Reworking the strand face of a minibinder for a phage tail assembly chaperone

The site in question sets a mixed chemical problem. One side is a strand edge carrying a phenylalanine, small residues and a proline, with backbone groups open to pairing. The other is a helix that presents a tyrosine, a histidine, a glutamine and a lysine. A binder must pair with the first, fit the second, and leave no charge or polar group badly matched.

The target is a phage tail assembly chaperone protein from an uncultured Caudovirales phage, and the sequence used may be one domain of it. Every structure and every ranking below is a computed prediction; nothing here has been measured.

Target sequence: MTLTYTWAVTSLKKTTDVALDIDNVVVQTTWTCTGTDEDGDSGTFNGATPFPLSSVDPATFIPYEDLTEADVLGWIQAVVVGGYKDHVDAQINKQIALQKDPVVEVPEGDFPWEEPTPTPPAS

Starting minibinder, 76 residues: SLEYDRDQAVDALNKAIAAGTLKSDDKDADISNFDFSKIIVGLSVEYDELDKEYTLFAQVKVDGKVYNVWVTGVSN

Predicted complex (target, then binder):
Amino acid sequence: MTLTYTWAVTSLKKTTDVALDIDNVVVQTTWTCTGTDEDGDSGTFNGATPFPLSSVDPATFIPYEDLTEADVLGWIQAVVVGGYKDHVDAQINKQIALQKDPVVEVPEGDFPWEEPTPTPPAS
Amino acid sequence: SLEYDRDQAVDALNKAIAAGTLKSDDKDADISNFDFSKIIVGLSVEYDELDKEYTLFAQVKVDGKVYNVWVTGVSN
Repeated sequence: MTLTYTWAVTSLKKTTDVALDIDNVVVQTTWTCTGTDEDGDSGTFNGATPFPLSSVDPATFIPYEDLTEADVLGWIQAVVVGGYKDHVDAQINKQIALQKDPVVEVPEGDFPWEEPTPTPPAS
Repeated sequence: SLEYDRDQAVDALNKAIAAGTLKSDDKDADISNFDFSKIIVGLSVEYDELDKEYTLFAQVKVDGKVYNVWVTGVSN
């Protein structure tokens, strides 16, 4: 049950905070969290996390040109806690479980009560 | 893909409260009084292969605590 996690930011949306006169405020993110188990099977959670303009703290604001993926992931990871993290893990583990024990469709013609098509004898 | 922006999610969550179908993982919270427009910290949509339906998940932060809420059978 030990997973190795890999996080990535997959998109950003930004706008101007007119009230604070701040350009290029990130207000929406999408991201992934991929968990890989010791067997190399993996699952990926796709999330979206908004950051409304009301959440901007001028004292800790990072200008867009100085922003790194690690900064944005830090904001995301600060909210992906408790029940949110449990949900992320549940989705990753569900995907891993399907890889280990997939549901396989039986094609028509392969039902056990059907007689196989005879192979003609070699002549 | 089936995606919700914040305003669409707020509308779906409020409709689910009115219908009595919104689920929550915090049994101590009165989720009917949440102002979702200010508290969403996460959104995702999940497809259930067995039930053939989509579930909208939202994560909300209230007083430093983060909850899951969800509504099944959604379409965009």

In the starting model, the binder's first strand runs along the target's strand edge. L43 pairs backbone to backbone with the target's A48, V41 uses its backbone to hydrogen-bond T49 and rests on V79, and E46 lies against Q91. From the second strand, F57 meets H87 and Q59 meets Y84. On the third, the side chain of N68 hydrogen-bonds the backbone of G83. This design is the first baseline; each variant is compared with the best design so far.

1. The first variant combines V41M, V66F and N68L, on the binder's first and third strands. It ranks far worse, and the baseline stands. V41 had been bonded to T49 and resting on V79, V66 had touched Y84 only lightly, and N68 had held the backbone of G83. The new model settles on no reliable placement, so its contacts cannot be read. One likely factor is N68L, since leucine's side chain cannot hydrogen-bond.

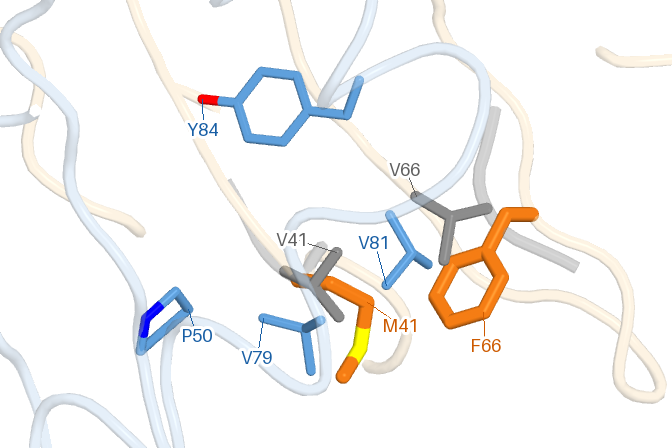
Close-up of V41M and V66F, with old side chains in gray, new ones in orange and the target's P50, V79, V81 and Y84 in blue. These views use one predicted model apiece and draw its polar contacts as dashes; the text follows the consensus of the predictions, so the two can differ.

2. F57Q is a single swap on the second strand, and it is predicted to weaken binding; the baseline is kept. Both side chains lie against the target's H87, and with glutamine in place the binder's E46 even gains a hydrogen bond to that histidine. The loss probably reflects the missing aromatic ring, which a slim polar amide does not replace.

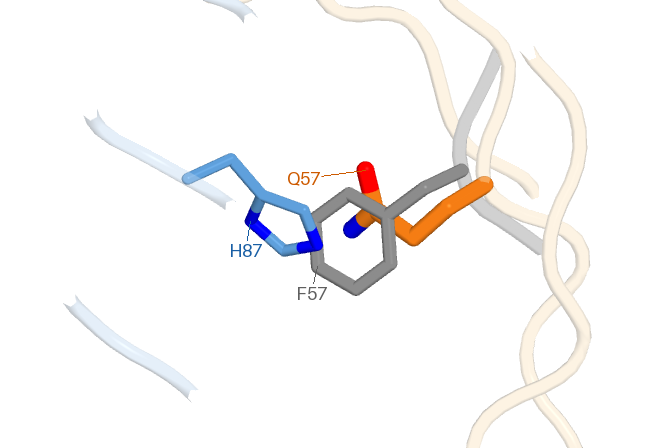
Close-up of F57Q beside the target's H87.

3. Here I40M, E46Q, F57H and Q59I are made together. The variant scores far below the baseline, which is retained. The four original residues had rested on the target's P50, Q91, H87 and Y84 respectively, but the modelled complex no longer has a dependable arrangement. Q59I may contribute by putting a greasy side chain where a polar one had met Y84, though the four effects cannot be separated.

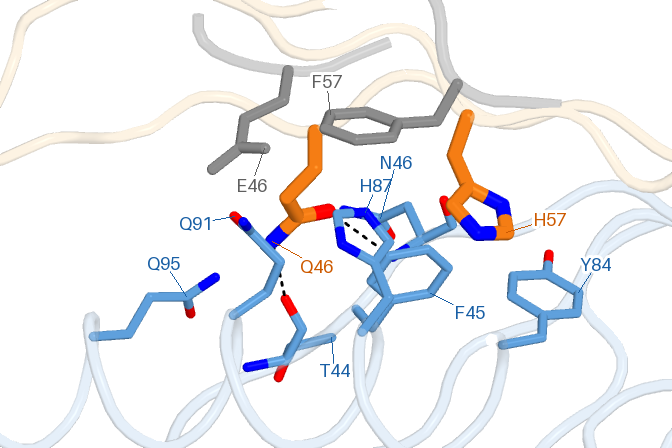
Close-up of E46Q and F57H, with the target's T44, F45, N46, Y84, H87, Q91 and Q95.

4. This variant carries R6A, L43Y, E46L and V66A, and it ranks worse, so the baseline does not change. Several contacts actually grow: Y43 keeps its pairing with A48 and adds a hydrogen bond to Q28, A6 reaches P50, and L46 touches F45 as well as Q91. Against that, I40 leaves P50 and V41 loses its bond to T49. E46L also removes a negative charge near H87, a plausible cost, but the contacts do not settle which swap is to blame.

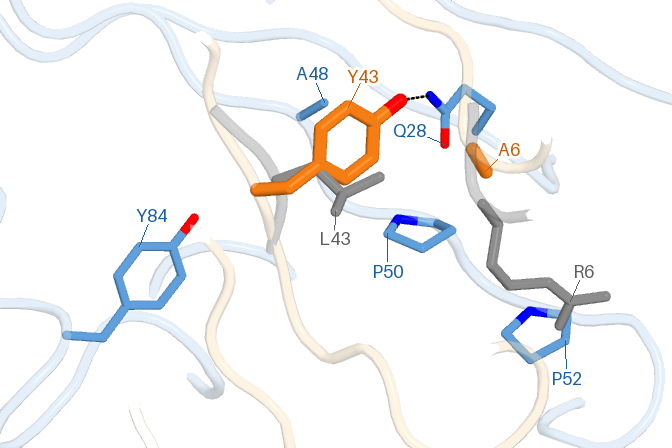
Close-up of L43Y and R6A, with the target's Q28, A48, P50, P52 and Y84.

5. V41I, E46Q, Q59M and N68H come next, and the combination is predicted to be highly damaging; the baseline stays. The originals had contacted T49 and V79, Q91, Y84 and the backbone of G83, in that order. None of these contacts can be traced in the variant, whose predicted position is uncertain. Replacing N68 with a bulkier ring may disturb the bond to G83, but that is only one of four changes.

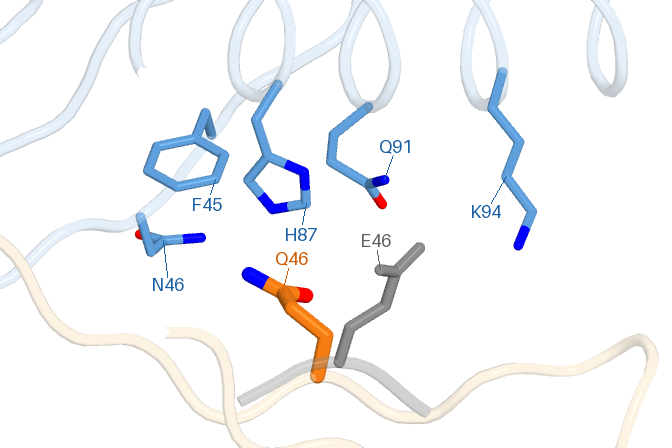
Close-up of E46Q, with the variant laid onto the earlier design's pose and the target's F45, N46, H87, Q91 and K94 drawn.

6. With R6V, V41L and E46Q, the variant ranks far worse and is set aside. R6, on the binder's first helix, had made only slight contact with P52, while V41 had engaged T49 and V79 and E46 had lain against Q91. No trustworthy placement emerges for the new side chains, so the contacts offer no explanation for the drop.

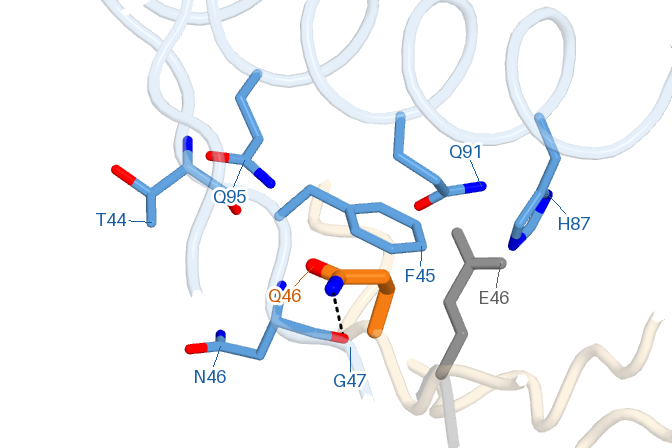
Close-up of E46Q, with the target's T44, F45, N46, G47, H87, Q91 and Q95.

7. S37E, L43Y and V66T are introduced together. This variant ranks better and becomes the new baseline. Y43 keeps the backbone pairing with A48, lies against that residue, and adds a hydrogen bond to Q28; E46 gains one to H87. Residues 37 and 66 have no steady contact after the swaps. I40's contact with P50 and V41's bond to T49 disappear, as they did in the fourth variant, so those losses need not be decisive. Tyrosine's ability to combine an aromatic ring with a polar hydroxyl may help beside Q28, though the swaps were not tested apart.

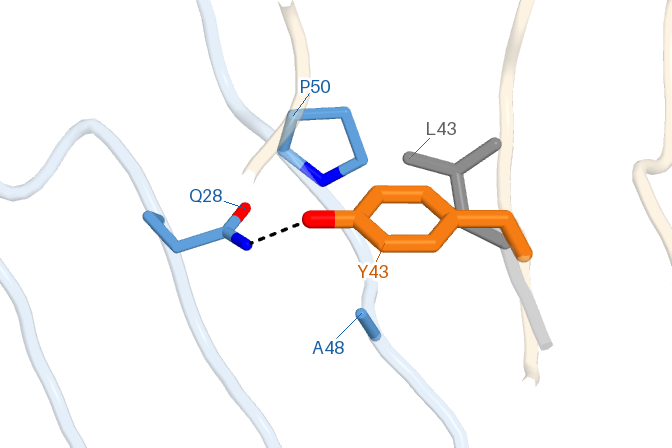
Close-up of L43Y, with the target's Q28, A48 and P50.

8. V41I, F57L and Q59Y are tried on the new baseline, and the result scores far below it; the baseline remains. On paper little changes: residue 41 still rests on V79, residue 57 on H87 and residue 59 on Y84. The only listed loss is the binder's L50 leaving V103. Leucine's lack of an aromatic ring at 57 may matter, but the contacts do not account for so large a fall.

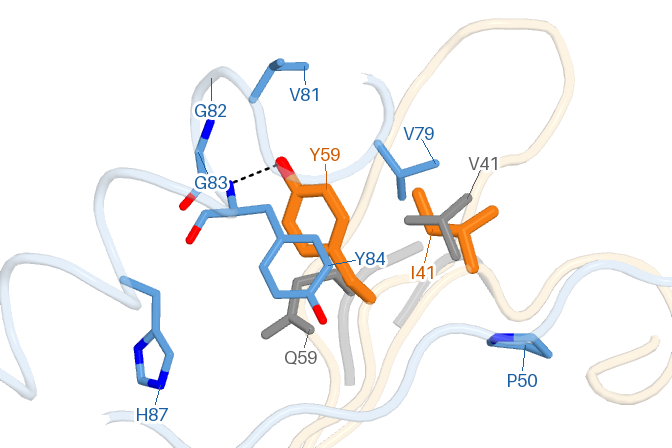
Close-up of V41I and Q59Y, with the target's P50, V79, V81, G82, G83, Y84 and H87.

9. This variant joins E46K, K52G, F57L and N68Q. It is predicted to weaken binding greatly, and the baseline is unchanged. E46 had hydrogen-bonded H87 and rested on H87 and Q91, F57 had covered H87, and N68 had held G83's backbone; K52 had no steady contact. The altered complex has no well-defined pose. Reversing the charge at 46 is a likely problem beside a histidine, which can itself carry positive charge.

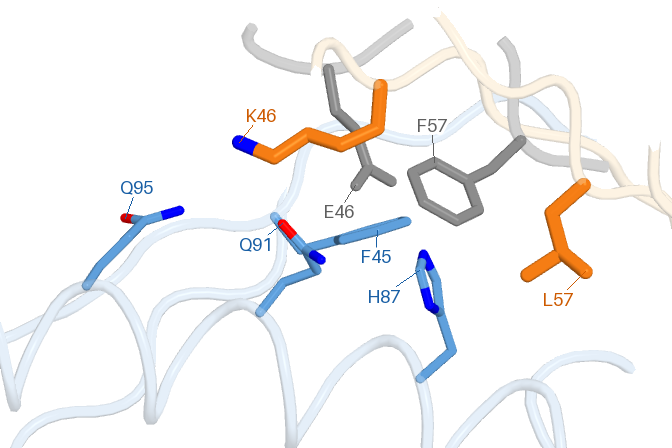
Close-up of E46K and F57L, with the target's F45, H87, Q91 and Q95.

10. G42A, Y43E and L50T are combined, and the variant ranks far worse, leaving the baseline in place. G42 had only brushed A48, P50 and Y84, Y43 had bonded Q28 and covered A48, and L50 had met V103. Their replacements cannot be placed with confidence. Y43E probably hurts by exchanging an aromatic ring for a charged group against the small, nonpolar A48.

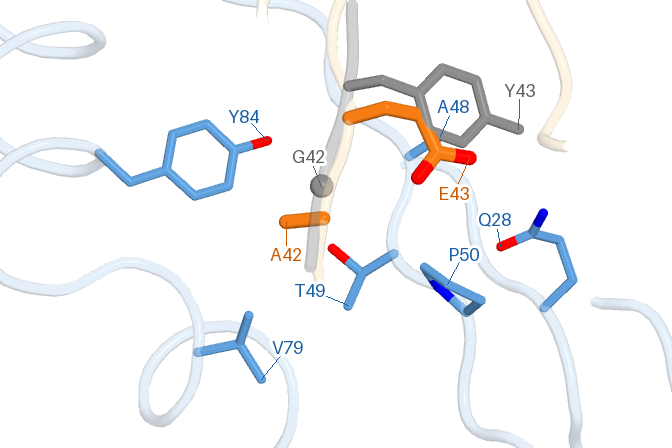
Close-up of Y43E and G42A, with the target's Q28, A48, T49, P50, V79 and Y84.

11. Next are L2A, D5N, G42K and F57W, a set that falls far below the baseline and is not carried forward. L2 had rested on T30 and A48, D5 had lightly touched K13 and Q28, G42 had sat close to A48, P50 and Y84, and F57 had lain on H87. The prediction gives no firm position for the variant. Added bulk at 42 and 57 may crowd the interface, but the smaller swaps could also contribute.

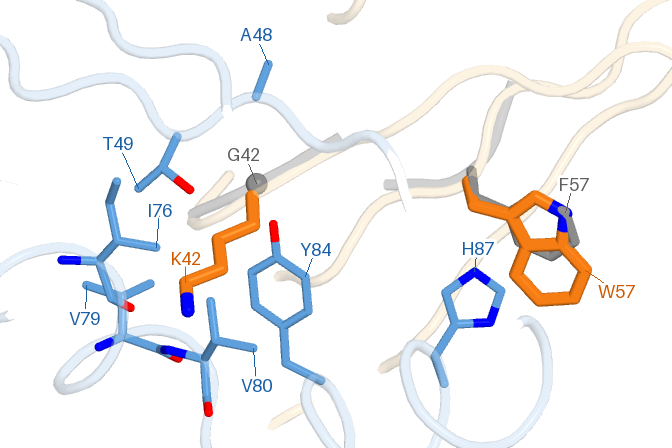
Close-up of F57W and G42K, with the variant laid onto the earlier design's pose and the target's A48, T49, I76, V79, V80, Y84 and H87 drawn.

12. E46D, L50I and F57K make up this variant. It ranks far worse, and the baseline holds. The earlier side chains had engaged H87 and Q91, V103, and H87 respectively; the new ones have no reliable placement. F57K replaces an aromatic ring with a positive charge beside H87, a probable mismatch, while E46D keeps its charge but shortens the side chain.

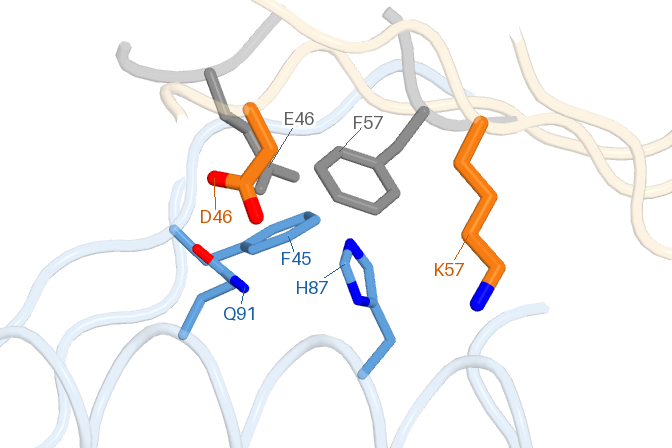
Close-up of E46D and F57K, with the target's F45, H87 and Q91.

13. V41R is made alone, and it is predicted to be advantageous, so it enters the baseline. Arginine has a looser hold than valine, only grazing T49, P50 and V79. Around it, however, Y43 gains a backbone hydrogen bond to Y84, and F57 now touches Y84 too. The improvement may therefore come through these neighbors more than through arginine's own contacts.

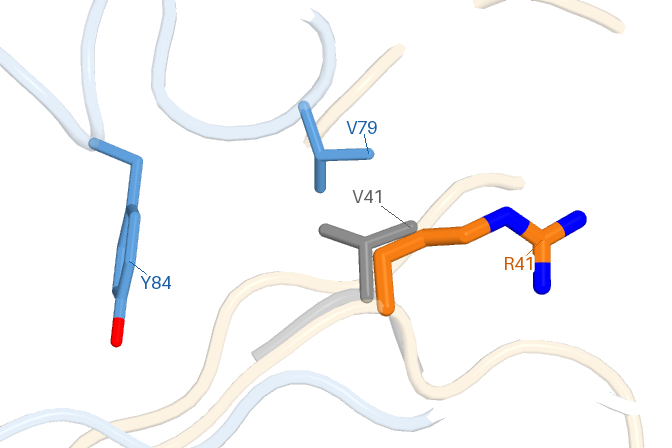
Close-up of V41R, with the target's V79 and Y84.

14. Y43M is another single swap, and it is predicted to be severely damaging; the baseline is retained. Methionine preserves the backbone pairing with A48 and still covers that residue. What vanishes is the hydrogen bond to Q28 and the backbone bond to Y84. The likely reason is that methionine has neither tyrosine's hydroxyl nor its aromatic ring.

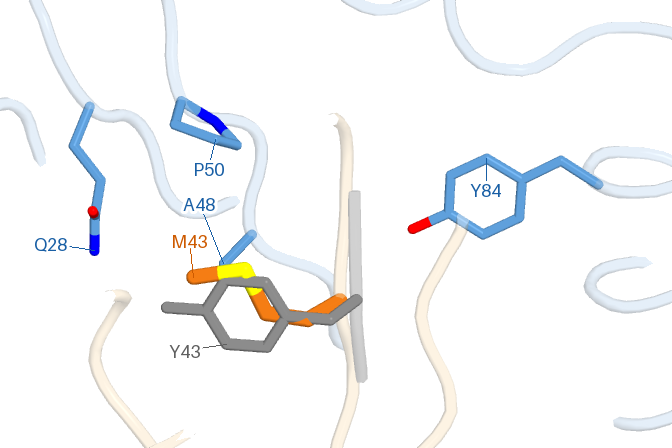
Close-up of Y43M, with the target's Q28, A48, P50 and Y84.

15. R6H, R41Q, D51E and Q59R arrive together. The variant scores above the baseline and replaces it. H6 stays on P50, Q41 forms a backbone bond to T49 and rests on V79, and I40 returns to P50. R59 lies on G83 and Y84, giving up Q59's side-chain bond to the backbone of V79. Y43's backbone bond to Y84 and E46's bond to Q91 are also lost, and residue 51 touches nothing steadily either way. Arginine beside an aromatic ring is generally a favorable match, but no single swap can claim the gain.

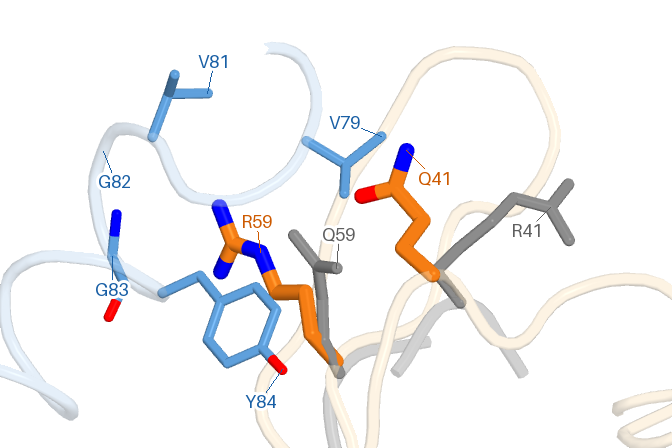
Close-up of Q59R and R41Q, with the target's V79, V81, G82, G83 and Y84.

16. Q41S, tested by itself, ranks far worse, and the baseline stays. Glutamine had bonded T49 through its backbone and lain against V79; serine manages only marginal contact with T49, P50, V79 and Y84. Its short side chain probably offers too little reach across this part of the target.

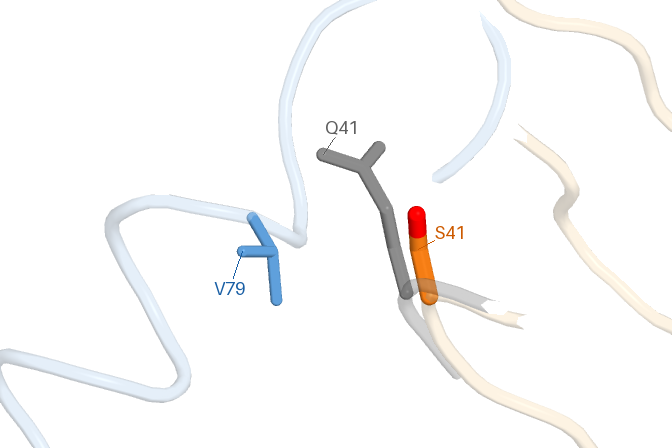
Close-up of Q41S, with the target's V79.

17. D5E, D48K and F57L are combined, and the variant is predicted to bind far more weakly, so it is dropped. D48 had formed a salt bridge with K94, whereas K48 brings a like charge close to it, a probable source of repulsion. L57 still meets Y84 and H87, but E5 loses D5's faint contact with K13 and Q28. Q41 also loses T49 and V79, and E46 no longer rests on H87.

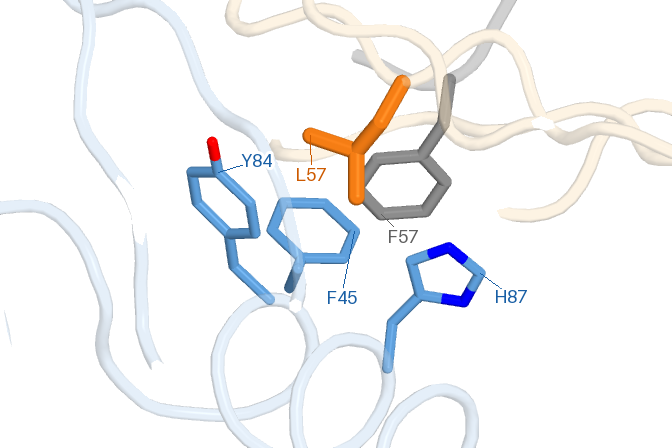
Close-up of F57L, with the target's F45, Y84 and H87.

18. The last variant unites Q41L, G42D, Y43R and R59F, and it scores far below the baseline, which survives. D42 gains hydrogen bonds to W31, T49, Y84 and the backbone of A48, and F59 touches V79 and Y84. Yet R43 loses the bond to Q28, L41 loses the one to T49, and both H6 and I40 leave P50. Losing tyrosine at 43 may be costly, but the contacts, with gains on both strands, do not fully explain the result.

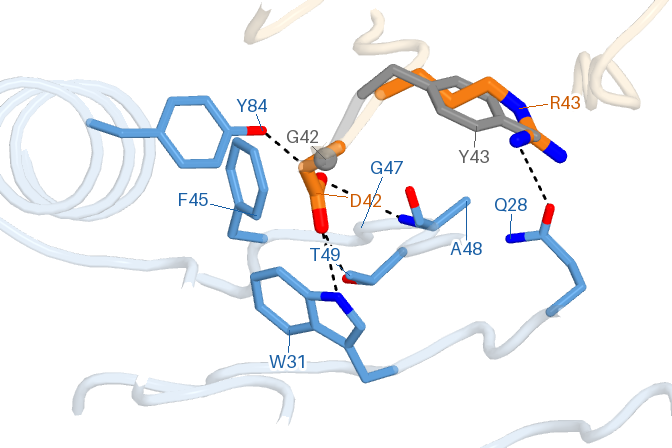
Close-up of G42D and Y43R, with the target's Q28, W31, F45, G47, A48, T49 and Y84.

The best design is thus the fifteenth variant, which is predicted to rank far better than the starting one. It carries R6H, S37E, V41Q, L43Y, D51E, Q59R and V66T.

Final design: SLEYDHDQAVDALNKAIAAGTLKSDDKDADISNFDFEKIIQGYSVEYDELEKEYTLFARVKVDGKTYNVWVTGVSN

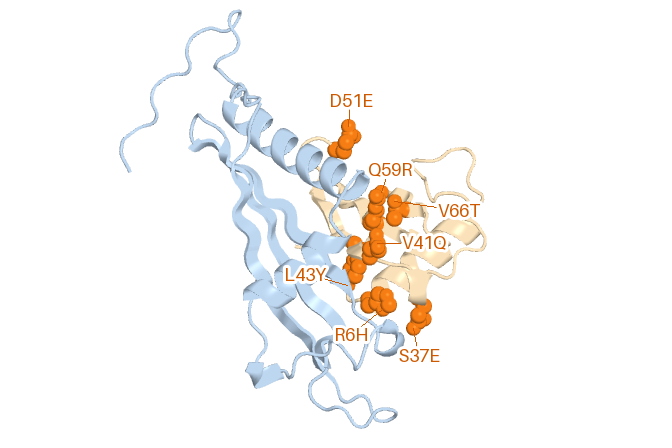
The whole final complex, with the target in pale blue, the binder in pale orange and the side chains that differ from the start as orange spheres.

The predictions favor a binder whose first strand pairs with the target's A48 and T49 while its neighbors cover Y84 and H87. Position 43 gives the clearest lesson: tyrosine suits it, bonding Q28 while covering A48, and changing it to methionine alone is costly. Position 41 favors a long, polar side chain. Arginine improves on valine, glutamine holds in the final design, and serine alone fails; the greasy replacements failed too, but always in company.

Position 57 appears to want phenylalanine against H87 and, later, Y84. Glutamine alone is worse there, while histidine, leucine, tryptophan and lysine failed only within combinations. A long acid at 46, near H87 and Q91, and an asparagine at 68, bonded to the backbone of G83, were never improved upon, though neither was tested in isolation. Arginine at 59, beside Y84, and histidine at 6, on P50, belong to a successful set without individual proof.

The safer course is to keep D48 opposite K94 and avoid placing positive charge there, to leave the tight spot at G42 unfilled, and to be wary of swapping charged or polar residues for greasy ones along this face. Those cautions rest on combined swaps and remain provisional. A longer list of contacts is also no guarantee: some variants gained several and were still predicted to bind less well.